The target is DNA polymerase V subunit UmuC from Pseudomonadota, possibly a single domain of it: MLALADVNSFYTSCEKVFRPDLRNKPVVVLSNNDGCVIARSPEAKRLGIKMGVPWFQLKSVKFPEPVIAFSSNYALYASMSNRVMVHLEALAPHVEQYSIDEMFLDVRGIDNCIDFEDFGRQLREHVRSGTGLTIGVGMGPTKTLAKSAQWPPKCGHNLAAYWR

The starting antibody Fv, numbered sequentially along its heavy (H:) and light (L:) chains, is: VH: QVQLQQSGAELMKPGASVKISCKSTGYRFSKHSQEWIKQRPGHGLEWIGEINLYLDKINYNEKFKGKATFTADTSSNTAYMQLSSLTFEDSAVYYCARGGFPDPSGAMDYWGQGTSVTVSS VL: DIVMTQSPSSLSASLGGRVTITCKASQDIKKNIGWYQHRPGKGPRLLIHYGSMLQPGIPSRFSGGGSGRDYSFNISNLEPEDIATYYCLQTFKLRTFGGGTKLEIK

Co-folded model of the target and the binder:
Amino acid sequence: MLALADVNSFYTSCEKVFRPDLRNKPVVVLSNNDGCVIARSPEAKRLGIKMGVPWFQLKSVKFPEPVIAFSSNYALYASMSNRVMVHLEALAPHVEQYSIDEMFLDVRGIDNCIDFEDFGRQLREHVRSGTGLTIGVGMGPTKTLAKSAQWPPKCGHNLAAYWR
Amino acid sequence: QVQLQQSGAELMKPGASVKISCKSTGYRFSKHSQEWIKQRPGHGLEWIGEINLYLDKINYNEKFKGKATFTADTSSNTAYMQLSSLTFEDSAVYYCARGGFPDPSGAMDYWGQGTSVTVSS
Amino acid sequence: DIVMTQSPSSLSASLGGRVTITCKASQDIKKNIGWYQHRPGKGPRLLIHYGSMLQPGIPSRFSGGGSGRDYSFNISNLEPEDIATYYCLQTFKLRTFGGGTKLEIK
């Protein structure tokens, strides 16, 4: 049994972790190369902000609330990714990192949907309490099935996959 | 287990076109840029450009505009580079590489094995 | 366009020794630089990213540093496997390789 964990809105979530004043605010992260949006918080996505749009175009748009922009901060994102890995490794015997925000876990011993859902909830809470970041979790007997079972992350929701 | 596998060596005539493929496995293809690099015999590495499907952007080194064209097929996780109007100066080894995601660092952490293109009459 | 000036173009050193390679950027690149090894018969390999961050599986005898426009790369305790050409790559605006440094061990 394998699980796929990915970090919700990774860059923008990293920028918000130490900024309680930005909780629930629309946040974007900008490319150093051309100042285009490379990450959006859920609030920014709901405002219709598209990936790759130049920041100077957004500055002239009248939004219902101010949109906060950050330049990319790789040192922060690399540090937070490592902290997520540490917390996942505390609950799973083997964790393999696919990218800065995506990991596979070996989850031996899970044999039904109830155990899977409970374990997924434990993973989310452990990562959230240890890092302030929220992950989405999908599980299955193969990496392909674990990917297809994954939910978009939402507060209070876990996704469980059944291969029966 | 991230792997980039390039198509085989090509022997071409001047004026022809060639298309090099780069198949990716072990990661989410559309979340990383796909980078292309040239190395002529006896020369250093030269960046040709990149395709970024996540941002829907293509960037070329100005030197290669009109020479190189990038495409990608997400259903097969394969990036392509086409070189047009081949000349002897296009004889080189061409590499694909995975760009960083997220892209503040831009590092190329996994590379293909290289594709040799030889242009001769 | 950002120009990367890499020095020296070649060098020769003894086993167990130490070498330093430098790259100077034409403008501040804010540590957006990587260091790559290109061994004969192999594809390039990333050693150091973001100025000084060591890639997983790369020995700690490789190191990088610098800031602004001025960056350095060091190899200590040289081994036969280190015979290669080394490149810096700036990634702040587009991408530019340095000219390369061919390392030989005498």

All structures and effects here come from comparing computed predictions, and none is measured.

Round 1 makes the replacements H:Y27S and H:D103P, and the design ranks lower than the start. Neither residue at H:27 holds a contact. In CDR-H3, H:D103 has a backbone hydrogen bond to target Y11, whereas proline, which has no amide hydrogen, only grazes Y11 and I38. Losing that bond may be the cost.

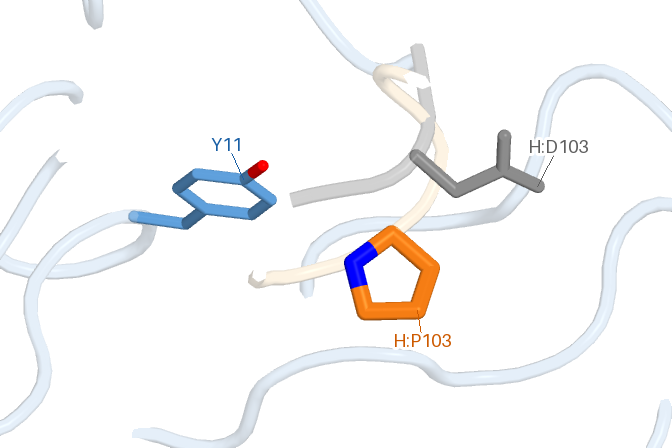
H:D103P beside target Y11, with the old side chain gray, the new one orange and target residues blue. Throughout, dashed lines are the polar contacts of just the one model drawn; the discussion ignores those that don't recur across predictions.

Round 2 combines H:G26D, H:P104L and L:Y50D. Predicted binding is reduced. H:D26 gains a hydrogen bond to target Y98, but H:L104 gives up proline's packing against Y74 and Y77, and L:D50 leaves Y74 for A75 and A78. The pose shifts, and the salt bridges from H:R28 to target D6 and H:K31 to target D101 break, plausibly outweighing the gain.

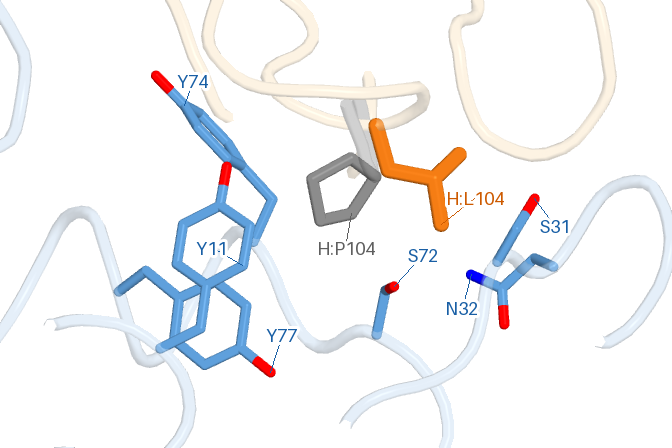
H:P104L with target Y11, S31, N32, S72, Y74 and Y77.

Round 3 tries H:F101H alone, which ranks higher and becomes the running best. Phenylalanine only brushes target Y11, I100 and D101, while histidine settles against Y11. A smaller, polar ring probably suits this spot beside a tyrosine and an aspartate.

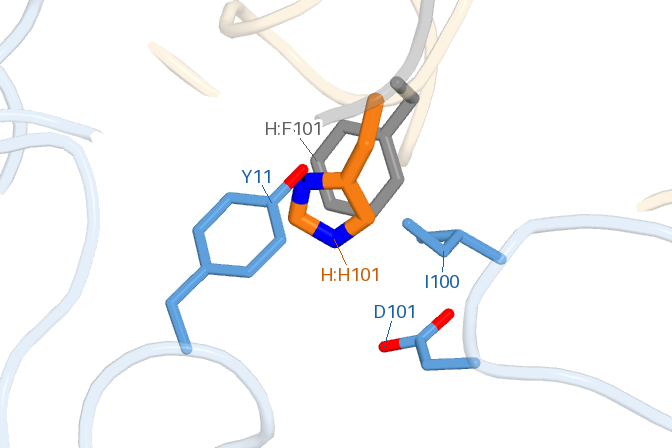
H:F101H with target Y11, I100 and D101.

In round 4, H:Y27L with H:D103T ranks worse than the running best. Leucine loses tyrosine's faint touch on target K147, and H:T103 lies against I38 instead of skimming Y11. Packing also disappears between H:K57 and target C36 and G52, and between H:P104 and Y77, so the damage may be indirect.

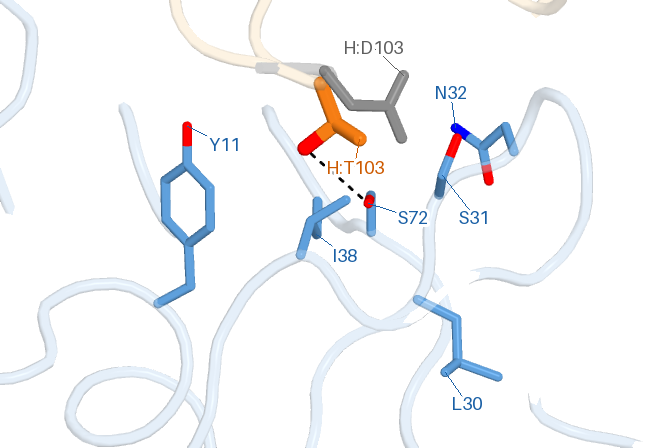
H:D103T with target Y11, L30, S31, N32, I38 and S72.

Round 5 tests L:Y50W, and the design is less likely to bind, by the model. This CDR-L2 tyrosine rests on target Y74 and A75, and tryptophan keeps only Y74. The larger ring seems to fit this helix surface less well, despite new heavy-chain contacts with Y98 and Y11.

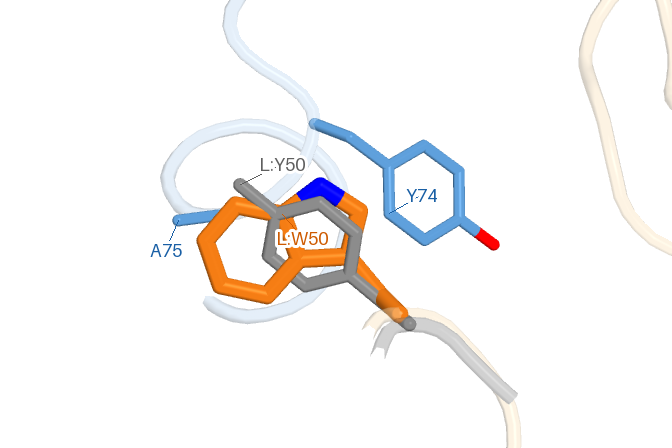
L:Y50W with target Y74 and A75.

Round 6 brings H:Y54M, H:R98S and L:M53G, and predicted binding is sharply reduced. Beforehand, H:Y54 leans on target M51, H:R98 hydrogen-bonds to the backbone of target Y98, and L:M53 covers A78. The variant cannot be placed reliably, so its contacts are unknown and no replacement can be singled out.

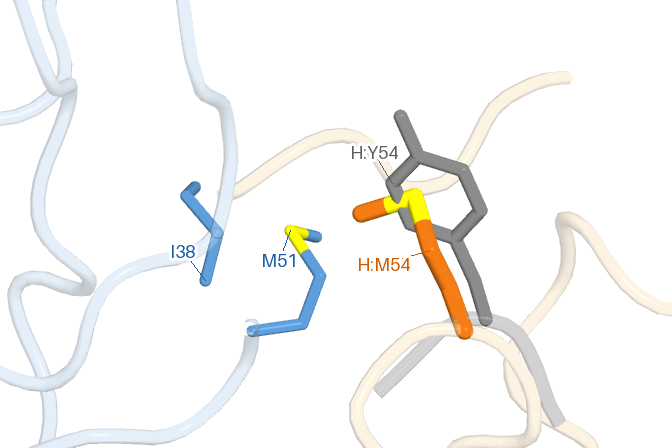
H:Y54M with target I38 and M51.

Round 7 applies H:Y54S, H:L55F and H:H101N, which together rank far lower. Again no trustworthy complex emerges. The original CDR-H2 pair covers target M51 and I38, and H:H101 meets Y11. Reshaping both patches at once may remove too much nonpolar contact.

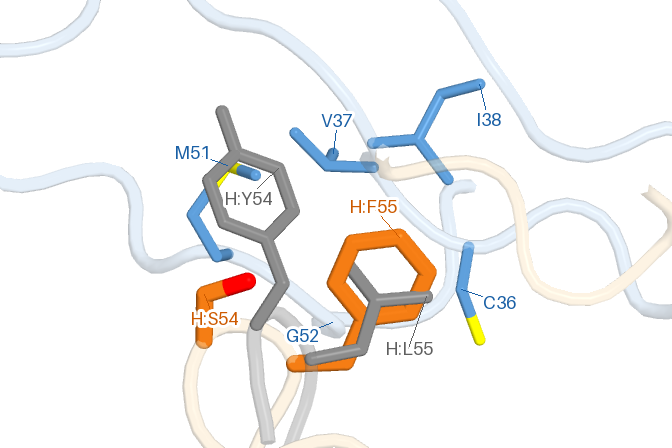
H:L55F and H:Y54S with target C36, V37, I38, M51 and G52.

With H:D103N and H:P104L in round 8, the design ranks much worse. The contacts do not explain it: H:103 stays peripheral, moving from target Y11 toward S31 and I38, and leucine keeps proline's partners Y11, S72, Y74 and Y77 while adding I38. Aspartate's charge or proline's rigidity may help shape the loop.

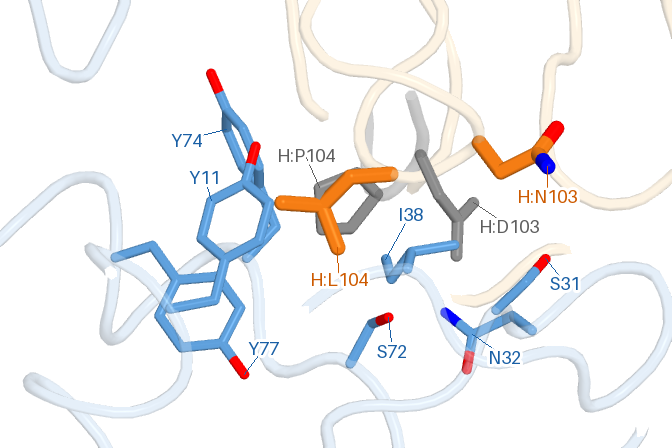
H:P104L and H:D103N with target Y11, S31, N32, I38, S72, Y74 and Y77.

Round 9 pairs H:Y27P with H:Y54R. Predicted binding is improved, and this becomes the running best. Where tyrosine hardly reaches target K147, H:P27 nestles against Y98, F104 and K147 and makes a backbone hydrogen bond to Y98. H:R54 keeps the M51 contact, probably through its long aliphatic stem. H:P104 loses its packing on Y11, Y74 and Y77. The CDR-H1 gain looks the likelier cause, but it is not isolated.

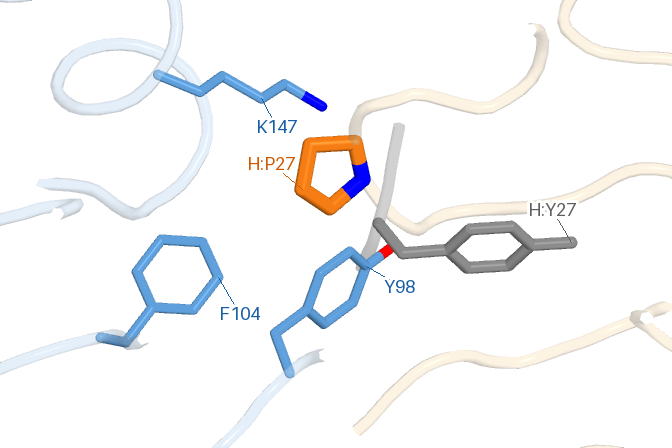
H:Y27P with target Y98, F104 and K147.

Round 10 introduces L:K93S, leaving predicted binding essentially unchanged, and the running best stays. The CDR-L3 lysine passes lightly over target N32 and N33, while serine hydrogen-bonds to N33. L:Y50 meanwhile loses A75. A polar bond on a loop may gain little over bonding to water.

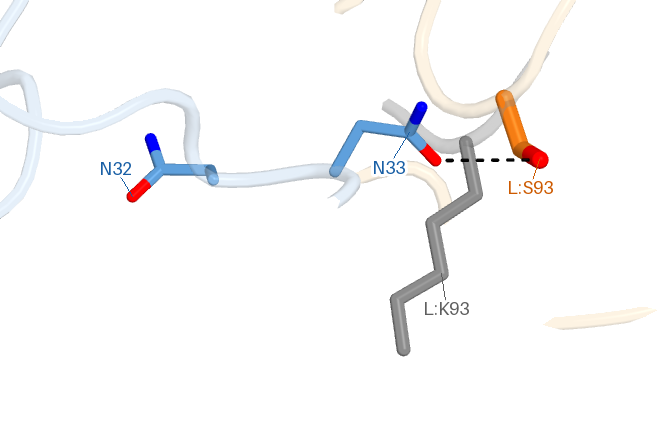
L:K93S with target N32 and N33.

Round 11 makes H:P27Y, H:R54Y and L:K93R, and the design ranks lower. The restored H:Y27 forfeits proline's hold on target Y98 and F104 and scarcely meets K147. H:54 contacts M51 either way, and L:R93 only grazes N33. H:P104 recovers some packing, but the result fits the idea that proline at H:27 matters more.

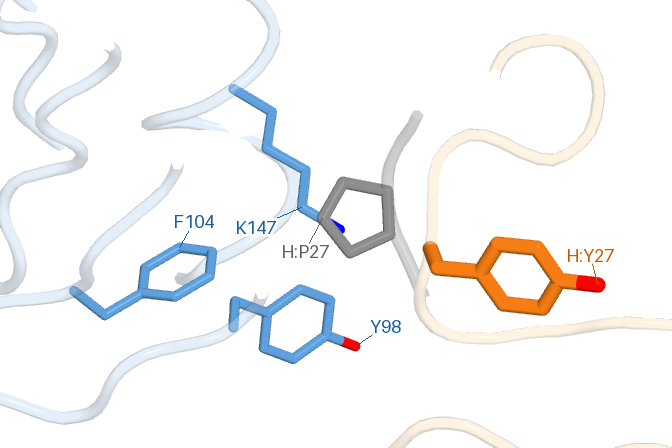
H:P27Y with target Y98, F104 and K147.

Round 12 combines H:R98M and L:H49V. By the model, the design is far less likely to bind. Methionine cannot make arginine's hydrogen bond to the backbone of target Y98. At framework position L:49, valine still touches target Y74 but lacks histidine's hydrogen bond. The H:P27 bond to Y98 and the H:R28 bridge to D6 also go, and H:K31 comes near the like-charged target K147. The lost polar anchors probably unsettle the wider interface.

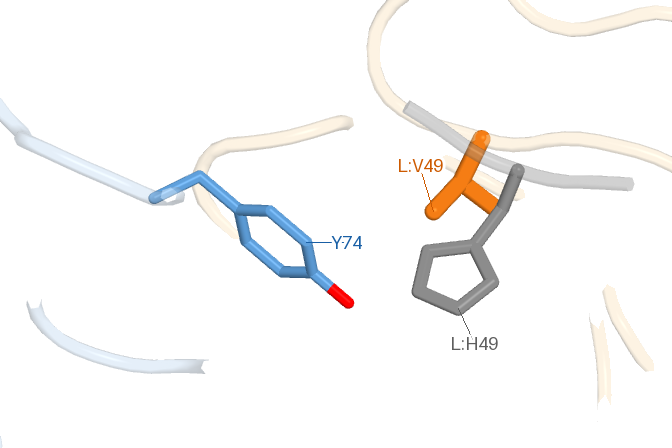
L:H49V with target Y74.

In round 13, H:P102V ranks about the same and is not kept. Proline lies against target Y11, whereas valine only brushes I38. Neighbors appear to compensate: H:H101 packs against Y11, H:D103 hydrogen-bonds to S31, and H:R54 bonds to the I38 backbone.

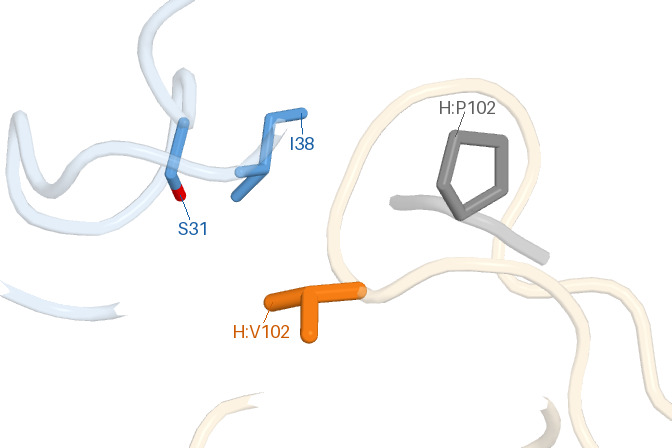
H:P102V with target S31 and I38, the old binder laid onto the new pose.

Round 14 makes H:H32Y, H:S105G and L:T91S, and the design ranks better, becoming the running best. H:H32 only just reaches target S99 and E102. The longer tyrosine presses against Y98 and S99 and hydrogen-bonds to S99 and E102. H:105 and L:91 hold no contact before or after, though L:K93 now bonds to the backbone of N32 and N33. Tyrosine is the most direct explanation, but the other two may contribute through loop shape.

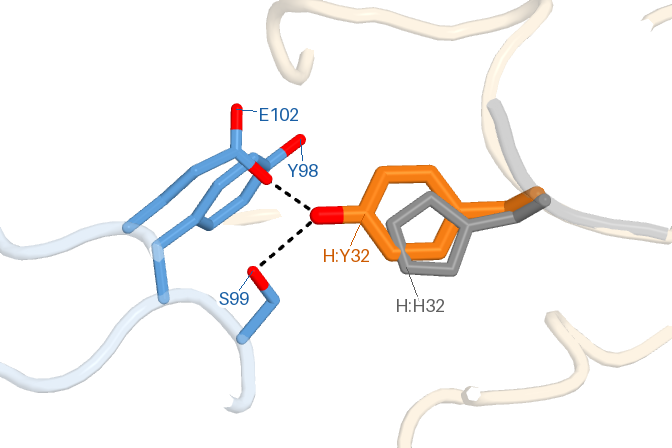
H:H32Y with target Y98, S99 and E102.

The overall best carries H:Y27P, H:H32Y, H:Y54R, H:F101H, H:S105G and L:T91S. It ranks far higher than the start, with a confidently predicted interface: VH: QVQLQQSGAELMKPGASVKISCKSTGPRFSKYSQEWIKQRPGHGLEWIGEINLRLDKINYNEKFKGKATFTADTSSNTAYMQLSSLTFEDSAVYYCARGGHPDPGGAMDYWGQGTSVTVSS VL: DIVMTQSPSSLSASLGGRVTITCKASQDIKKNIGWYQHRPGKGPRLLIHYGSMLQPGIPSRFSGGGSGRDYSFNISNLEPEDIATYYCLQSFKLRTFGGGTKLEIK

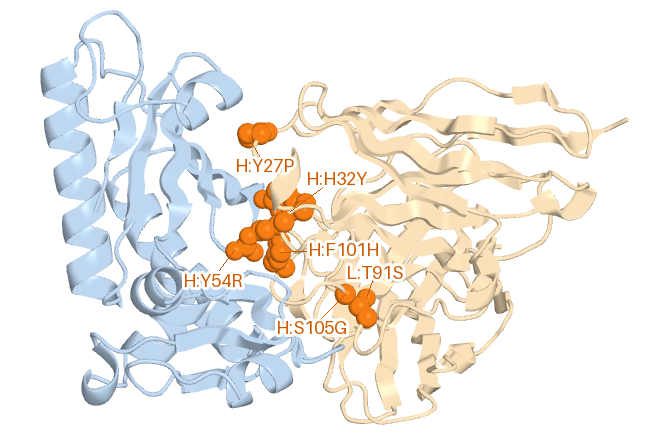
The final complex, with the target pale blue, the binder pale orange and side chains that differ from the start as orange spheres.

The predictions favor a binder that surrounds target Y98 and its neighbors with a compact proline at H:27, a hydrogen-bonding aromatic at H:32 and arginine at H:98. Positive charges at H:28, H:31 and H:57 meet the target's acidic D6, E102, D101 and D34. Target Y11 suits histidine at H:101, while Y74 takes a hydrogen-bonding histidine at L:49 and tyrosine at L:50. The nonpolar M51 and I38 are covered by a long side chain at H:54 and leucine at H:55. H:102 tolerates valine and L:93 serine, without benefit.

The predictions argue against tryptophan at L:50. On evidence from combined replacements only, they also discourage changing H:D103 or H:P104, shrinking H:54, and removing the hydrogen-bonding groups at H:98 and L:49.